# Substitutions in a minibinder against ribulose-phosphate 3-epimerase

The target is a bacterial ribulose-phosphate 3-epimerase.

Target sequence: MKLSLSILNADFSSLLSHIEGLLDLVDYVHFDVMDGHFVPNLTFGPPFVNSLRGKLHLPFDIHLMIDRPSFYVPRFTVRPTDVITFHLEALDSPAETIETIRKLGCKVGISLRPRTPISTIFPFLDEIDWVLVMSVEPGFGGQEFLPQTLERLRALREKIGDRAISVAVDGGIGPHNVRAVLEAGADVVVVGAAIFRAANPREAALNLWKAAGHPKS

Starting binder sequence: MSERDRILEIVARGERGELTEDDLKVLVEGPAEAYEYFAFARRAAERDGDEERLELLYEAFAEFVRRQ

Co-folded model of the target and the binder:
């Protein structure tokens, strides 16, 4: 398992100190970028993310919940190990957005809303490095995990075959379901609220690793 | 009539809750600009609480993507 730490529920005014005690337990820092149009929420964009790129050594997992990903992608500062993920349901064509992310020089990810058939991503599997499967509707924190996510993950894993593609899952994941998600075919688990809303965020992260049956790698 | 004009008429019918099966066939076979029209059509169905149309639009979108 790899763990991607969503900072959506972190204290932005003290972000680095808020996450410092977690950085040895996570593999990515996950940024939920929302524009108020693709989803009914507005978060942050390139200025915020870019201000942190030089202060954190971990790969960035940039999740674009925005209408015009191909316009905004060139504004991000990235490293080759970073991932930029866009939604197929955005207004831009995927071909344009994939090319734009490749030109920027990082890994390409695609995500789907829960209601978009998982087979919709299959034509792109030879062009991408990462799939983010949403286990909740994007744009809202604290939602319950959607049980149909497990069958979507199994279908996706079967279709991927031997391709070098990471499968990430985001939404409503904690100690009670993380093992089921990994067994269904996920490689990367995105967690935020279950960590930052816990009384002890570090212990919550350790308990997640224990429940997954994996030592922190 | 241009492909764009046909799609704009379909979007207008969708906003009135008047989408037909033939309209979905046109969108499925549409150009790359149809990504935008699917997005607007889904938002209209969400705004109207039209779960049946929303499900049809997600299925039609999957077929549109497959044909690209």
């Amino acid at each position: 398992m790899k763990l991607s730490l969503s900072i959506l529920n972190a204290d932005f005014s003290s972000l680095l100190s808020h996450i410092e005690g977690l950085l040895d337990l996570v593999d990515y820092v996950h940024f939920d970028v929302m524009d108020g149009h693709f989803v009914p929420n507005l978060t942050f964009g390139p200025p915020f993310v870019n201000s942190l790129r030089g202060k954190l050594h971990l790969p960035f997992d940039i999740h674009l919940m925005i209408d015009r990903p191909s316009f905004y992608v060139p504004r991000f500062t990235v490293r080759p190990t970073d991932v930029i993920t866009f939604h197929l349901e955005a207004l831009d064509s995927p071909a344009e957005t994939i090319e734009t992310i490749r030109k920027l020089g990082c890994k390409v990810g695609i995500s789907l809303r829960p209601r978009t058939p998982i087979s919709t991503i299959f034509p792109f599997l030879d062009e991408i490095d990462w799939v983010l499967v949403m286990s909740v509707e994007p744009g809202f924190g604290g939602q319950e995990f959607l049980p149909q996510t497990l069958e979507r993950l199994r279908a996706l894993r079967e279709k991927i075959g031997d391709r070098a593609i990471s499968v990430a899952v985001d939404g409503g994941i904690g100690p009670h379901n993380v093992r089921a998600v990994l067994e269904a075919g996920a490689d990367v688990v995105v967690v935020g609220a279950a960590i930052f809303r816990a009384a002890n965020p570090r212990e919550a992260a350790l308990n997640l690793w224990k429940a997954a049956g994996h030592p922190k790698s | 009539m241009s492909e764009r004009d046909r799609i704009l008429e379909i979007v207008a019918r969708g906003e009135r809750g008047e989408l037909t099966e033939d309209d979905l066939k046109v969108l499925v076979e549409g150009p790359a600009e149809a990504y935008e029209y699917f997005a607007f059509a889904r938002r209209a169905a969400e705004r109207d609480g039209d779960e049946e149309r929303l499900e049809l639009l997600y299925e039609a979108f999957a077929e549109f993507v497959r044909r690209q």

All structures and changes in binding come from a computational model; none is measured.

## Glu36→Gln

Glu36, on binder helix 3, forms a salt bridge with target Arg68 and rests against target Leu91. Relative to the running best, here the starting design, Glu36→Gln makes the predicted interaction stronger, and it is carried forward.

Gln36 keeps the Leu91 contact and hydrogen-bonds to Arg68. A polar side chain apparently serves here without needing a charge.

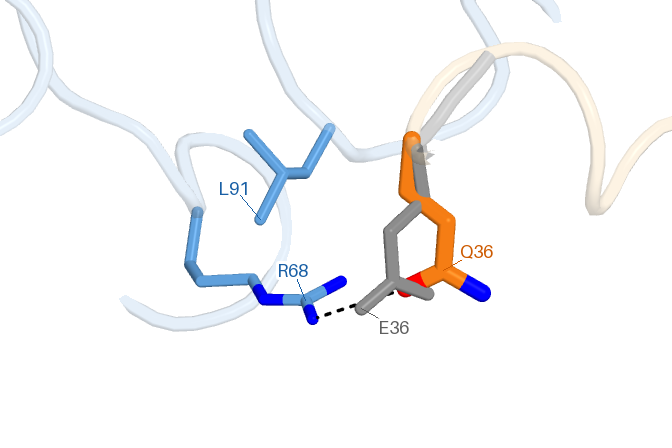
Glu36→Gln, with the old side chain in gray, the new one in orange, and target Arg68 and Leu91 in blue. Only one of the repeated predictions is pictured each time, with dashes for its possible hydrogen bonds; a bond that most other predictions lack is treated as absent in the text.

## Arg42→Leu

Arg42, also on helix 3, lies against target Glu89 and hydrogen-bonds to its backbone. With Arg42→Leu, the binder is predicted to end up binding far worse, so arginine stays.

The variant cannot be placed reliably on the target. Leucine's side chain cannot donate a hydrogen bond, which may explain the loss.

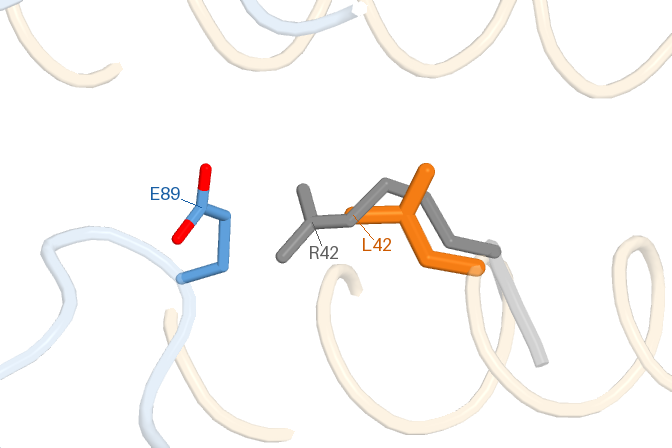
Arg42→Leu beside target Glu89.

## Arg43→His/Leu54→Arg

Binder Arg43, on helix 3, forms a salt bridge with target Asp67, while Leu54, on helix 4, leans on target Arg115. Modelling places Arg43→His/Leu54→Arg far below the running best, and both are dropped.

No dependable binding geometry emerges. Histidine may fail to hold Asp67, and the new arginine may repel Arg115, but the two effects cannot be separated.

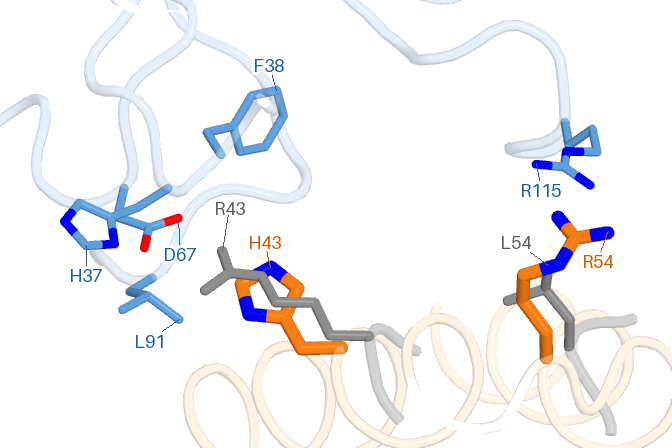
Arg43→His/Leu54→Arg with target His37, Phe38, Asp67, Leu91 and Arg115.

## Glu29→Asp/Glu55→Asp

Binder Glu29, on helix 2, has no lasting contact with the target, and Glu55, on helix 4, only grazes target Arg115. If Glu29→Asp/Glu55→Asp goes ahead, the running best is expected to be outperformed. Both are carried forward.

Asp55 forms a salt bridge with Arg115, while Asp29 remains unengaged. The shorter side chain plausibly positions its charge better at 55, although neither substitution is tested alone.

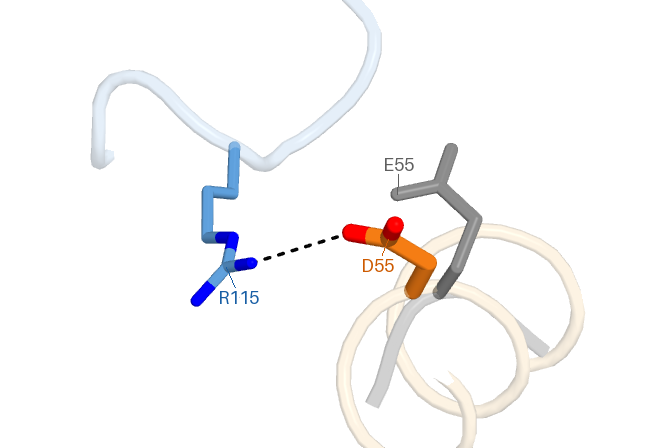
Glu55→Asp beside target Arg115.

## Leu54→Trp

Binder Leu54 sits against target Arg115. In the Leu54→Trp variant, predicted binding is far weaker than in the running best, and leucine is retained.

The model finds no trustworthy arrangement of the complex. Arginine and tryptophan are both larger than leucine, so space at this position may be limited.

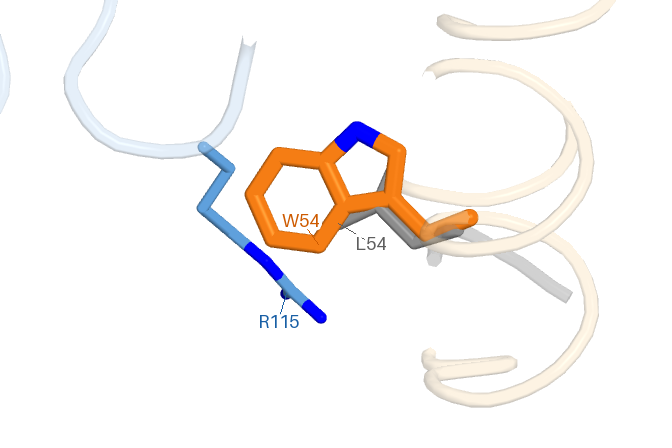
Leu54→Trp beside target Arg115.

## Arg43→His/Arg66→Gln

Binder Arg43 pairs with target Asp67, whereas Arg66, on helix 4, makes no consistent contact. Introduced into the running best, Arg43→His/Arg66→Gln produces a large predicted loss in binding and is set aside.

His43 only brushes target His37, Phe38, Asp67 and Leu91. Gln66 hydrogen-bonds to the backbone of target Ser119 and touches Pro123. The missing salt bridge probably outweighs these additions, since histidine is shorter than arginine and mostly uncharged.

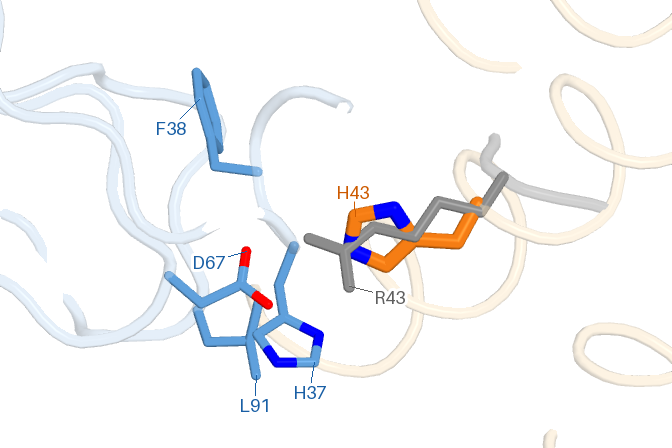
Arg43→His with target His37, Phe38, Asp67 and Leu91.

## Glu3→Gln/Arg43→Lys

Binder Glu3, on helix 1, has no regular target partner, and Arg43 bridges to target Asp67. Relative to the running best, Glu3→Gln/Arg43→Lys makes the modelled interaction weaker, and neither is kept.

Lys43 preserves the salt bridge and adds a hydrogen bond to the backbone of target His37. These contacts do not explain the decline.

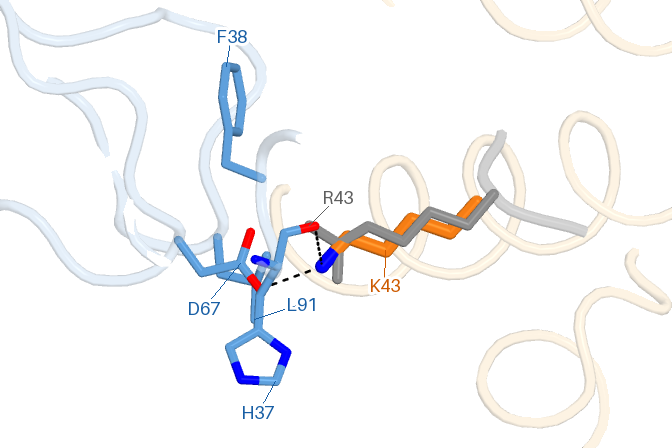
Arg43→Lys with target His37, Phe38, Asp67 and Leu91.

## Ala39→Leu/Arg66→Gln

In the running best, Ala39 on helix 3 lightly touches target Glu89 and Leu91, and binder Arg66 has no stable contact. With Ala39→Leu/Arg66→Gln, the binder is expected to bind far worse, so the pair is discarded.

The modelled complex is too uncertain to assign contacts. Leucine may crowd a spot where the helix approaches the target closely, though a contribution from Gln66 cannot be excluded.

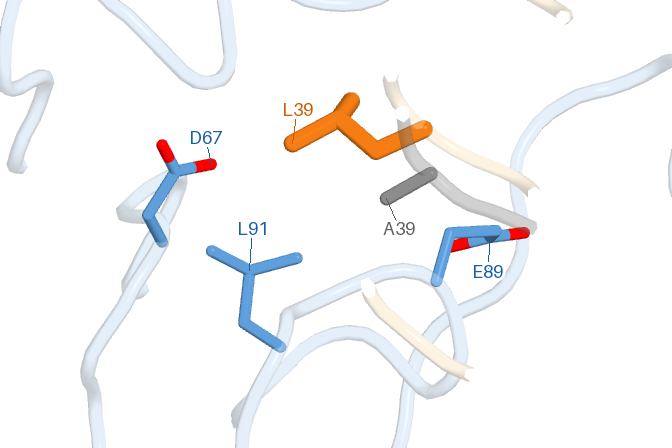
Ala39→Leu with target Asp67, Glu89 and Leu91.

## Arg43→Lys

Binder Arg43, the partner of target Asp67, now changes alone. Computed scoring places Arg43→Lys about level with the running best, which keeps its arginine.

Lys43 again reaches Asp67 and the backbone of target His37, and binder Glu51 gains a backbone hydrogen bond to target Arg115. Either long, positive side chain seems adequate, which points to Glu3→Gln, alone or in combination, as the source of the earlier decline.

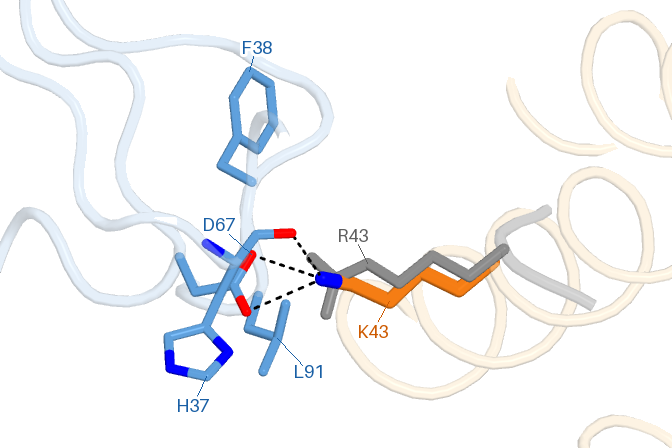
Arg43→Lys near target His37, Phe38, Asp67 and Leu91.

## Gln36→Glu/Phe40→Leu

Binder Gln36 hydrogen-bonds to target Arg68, and both it and its helix 3 neighbor Phe40 contact target Leu91. If Gln36→Glu/Phe40→Leu goes ahead, the running best is predicted to be roughly matched. The pair is not adopted.

Glu36 restores the Arg68 salt bridge, still touches Leu91 and adds a hydrogen bond between their backbones. Leu40 loses steady contact. Gains and losses may cancel, but glutamate was the less favored residue alongside Phe40, so the individual effects are unclear.

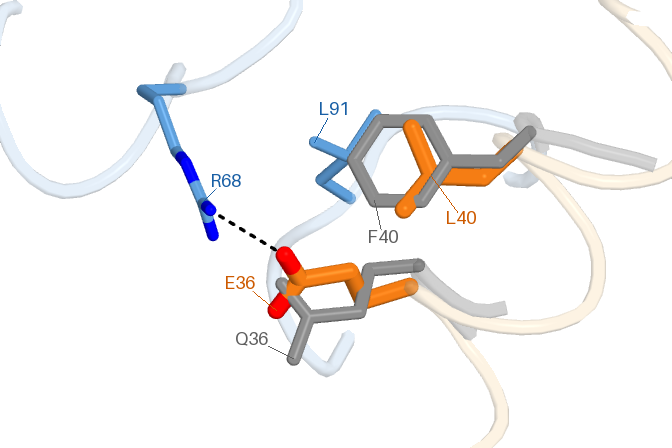
Gln36→Glu/Phe40→Leu with target Arg68 and Leu91.

## Ile7→Phe/Arg53→Met

Neither Ile7, on binder helix 1, nor Arg53, on helix 4, contacts the target consistently. In the Ile7→Phe/Arg53→Met variant, computed binding is stronger than in the running best, and both are carried forward.

The new residues also lack stable target contacts, but binder Glu51 gains a backbone hydrogen bond to target Arg115. That bond appeared with Arg43→Lys without a benefit, so it is an insufficient explanation. An indirect effect on the binder's helix packing is possible.

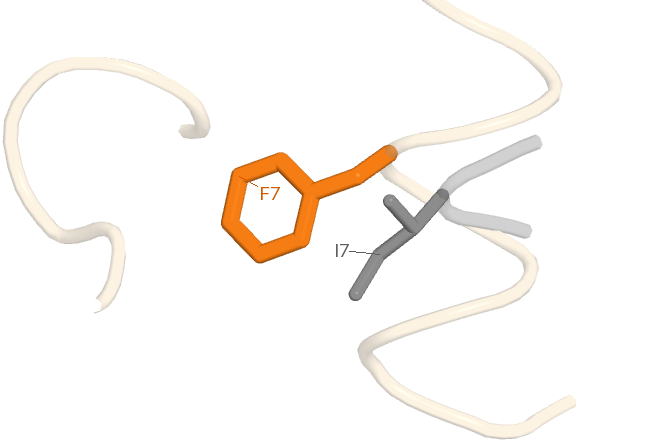
Ile7→Phe, with no target residue close enough to be drawn.

## Arg43→Lys/Glu51→Pro

Binder Arg43 pairs with target Asp67, and Glu51, on helix 4, holds target Arg115 through a salt bridge and a backbone hydrogen bond. Introduced into the running best, Arg43→Lys/Glu51→Pro produces a large loss in predicted binding and is rejected.

Lys43 keeps its salt bridge, but Pro51 disengages and binder Asp55 loses its own bridge to Arg115, although binder Tyr58 picks up target Arg113. Since lysine alone was tolerated, proline is the likely cause: it removes a charge and may distort the helix.

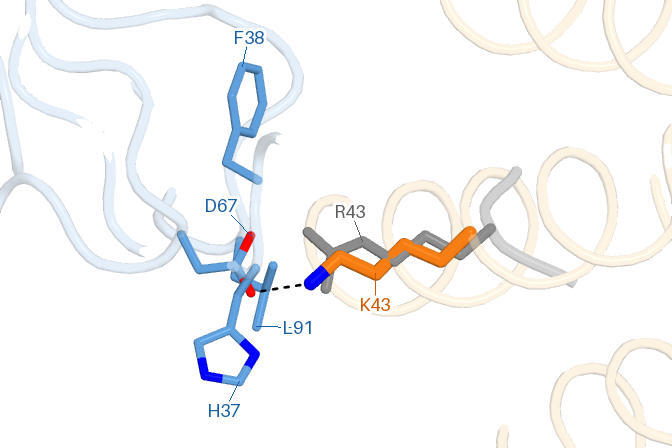
Arg43→Lys alongside target His37, Phe38, Asp67 and Leu91.

## Gln36→Leu

In the current running best, binder Gln36 rests on target Leu91. Gln36→Leu makes the predicted interaction weaker, so glutamine stays.

Leu36 still touches Leu91, but binder Phe40 no longer does. The branched side chain may disturb their shared packing, and it offers no polar group to nearby target Arg68.

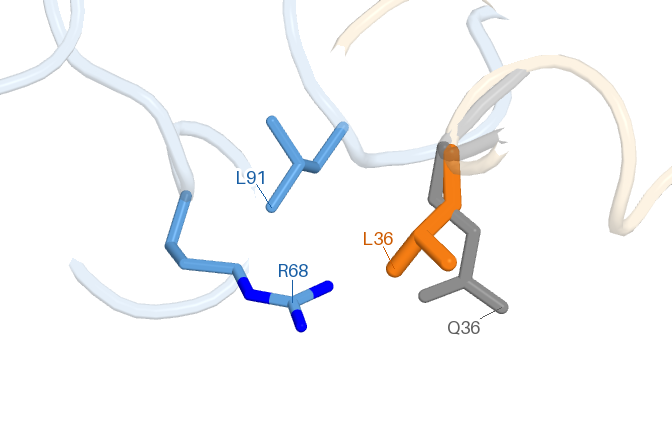
Gln36→Leu with target Arg68 and Leu91.

## Lys25→Gln/Ala32→Glu

Binder Lys25, on helix 2, and Ala32, on helix 3, both lack persistent target contacts. With Lys25→Gln/Ala32→Glu, the binder ends up binding worse in the model, and neither is kept.

Glu32 lies against target Ser93 and hydrogen-bonds to it, while binder Tyr35 loses Ser93 and binder Phe61 loses target Thr116. The new contact may displace more useful ones, though Gln25 could also contribute.

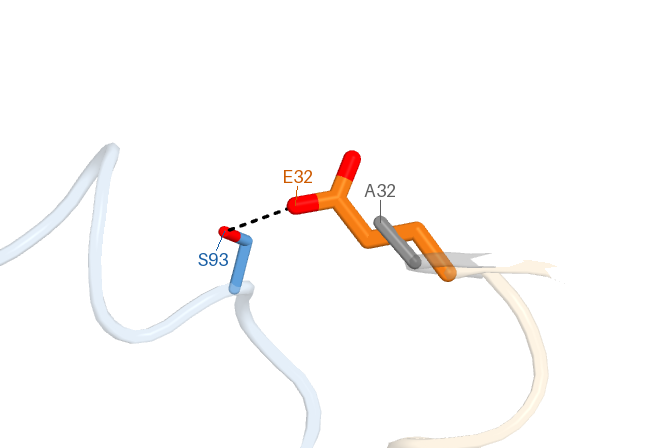
Ala32→Glu beside target Ser93.

## Tyr58→Trp

Tyr58, on binder helix 4, lies against target Arg115 and Thr116. The prediction places Tyr58→Trp below the running best, and tyrosine remains.

Trp58 contacts target Glu89, Thr116 and Pro117, leaving Arg115. Binder Gln36 regains its hydrogen bond to target Arg68, but binder Ala39 and Arg42 lose their packing against Leu91 and Glu89, respectively, and Glu51 loses its backbone bond to Arg115. The larger ring appears to shift the fit of both helices.

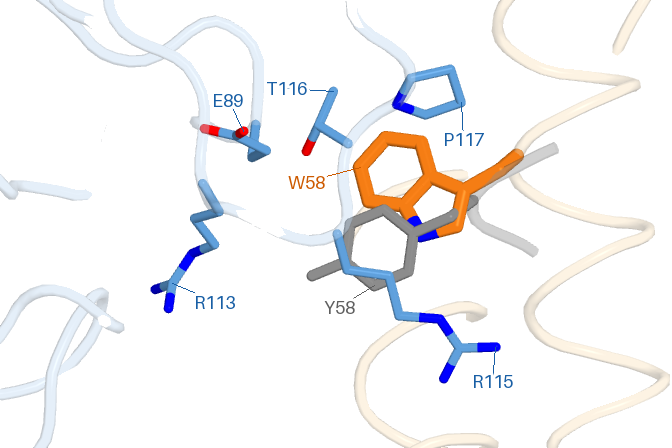
Tyr58→Trp with target Glu89, Arg113, Arg115, Thr116 and Pro117.

## Tyr35→Trp/Arg66→Ala

Tyr35, on binder helix 3, covers target Ser93 and Pro94, while binder Arg66 now skims target Pro123. If Tyr35→Trp/Arg66→Ala goes ahead, the running best is expected to be about matched, so it stands.

Trp35 keeps both contacts, adds target Leu91 and Asp92, and hydrogen-bonds to the backbone of target Leu88. Binder Gln36 gains a backbone-to-backbone bond with Leu91, but binder Phe61 loses target Thr116. There seems to be room for a larger ring, without a net gain in this pairing.

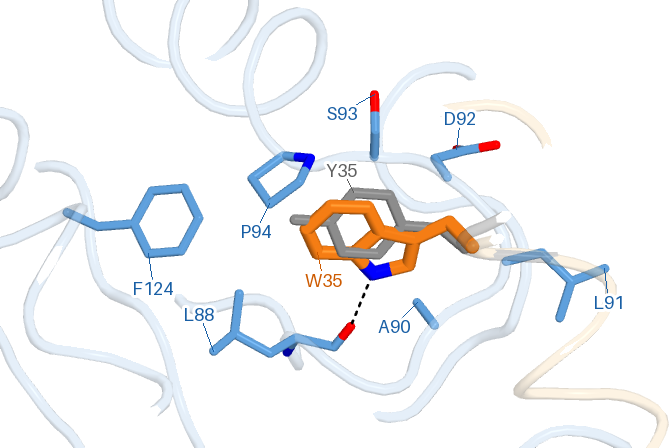
Tyr35→Trp with target Leu88, Ala90, Leu91, Asp92, Ser93, Pro94 and Phe124.

## Arg6→Gln/Arg43→Lys

Binder Arg6, on helix 1, has no lasting target contact, and Arg43 bridges to target Asp67. In the Arg6→Gln/Arg43→Lys variant, predicted binding is about as strong as in the running best, which is unchanged.

Lys43 engages Asp67 and the backbone of target His37, and the backbones of binder Gln36 and target Leu91 form a hydrogen bond. Preserving the positive charge at 43 again seems sufficient.

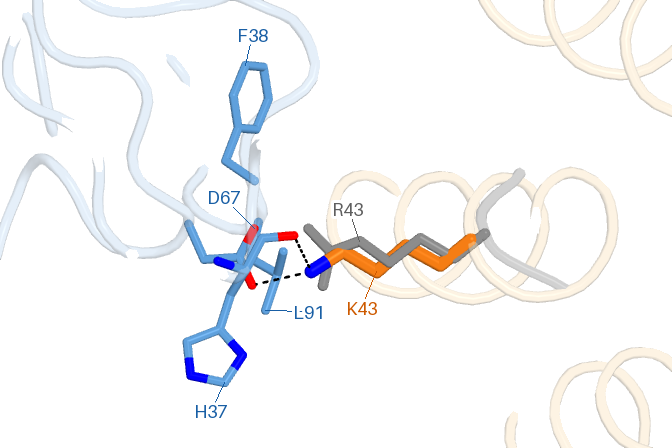
Arg43→Lys with target His37, Phe38, Asp67 and Leu91.

## The final design

The best design carries Ile7→Phe/Glu29→Asp/Glu36→Gln/Arg53→Met/Glu55→Asp. It is predicted to bind far better than the starting design, and its interface is modelled with confidence.

Final binder sequence: MSERDRFLEIVARGERGELTEDDLKVLVDGPAEAYQYFAFARRAAERDGDEEMLDLLYEAFAEFVRRQ

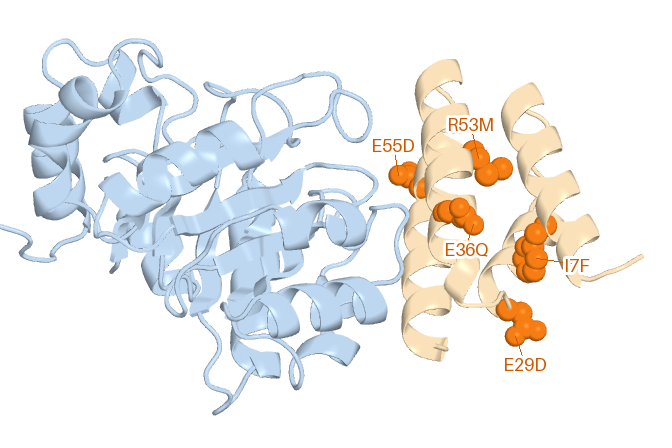
The final complex, with the target in pale blue, the binder in pale orange and the side chains that differ from the start as orange spheres.

## What this target wants from a binder

The predictions favor an interface carried by binder helices 3 and 4. On helix 3, they favor an aromatic ring at 35 over target Ser93 and Pro94, with polar Gln36, small Ala39 and Phe40 around target Leu91. Arginine at 42 holds the backbone of target Glu89, and arginine or lysine at 43 pairs with target Asp67.

On helix 4, they favor surrounding target Arg115 with acidic Glu51 and Asp55 and the packing side chains Leu54 and Tyr58. Binder Phe61, Ala62 and Val65 add nonpolar contacts around target Thr120, though no alternatives are tested. Outside the interface, Phe7 and Met53 are favored as a pair.

The predictions disfavor leucine at 36 or 42 and tryptophan at 54 or 58. Paired substitutions also cast doubt on glutamine at 3, glutamate at 32, leucine at 39, histidine at 43, proline at 51 and arginine at 54. A new contact offers little predicted benefit when established ones are lost with it.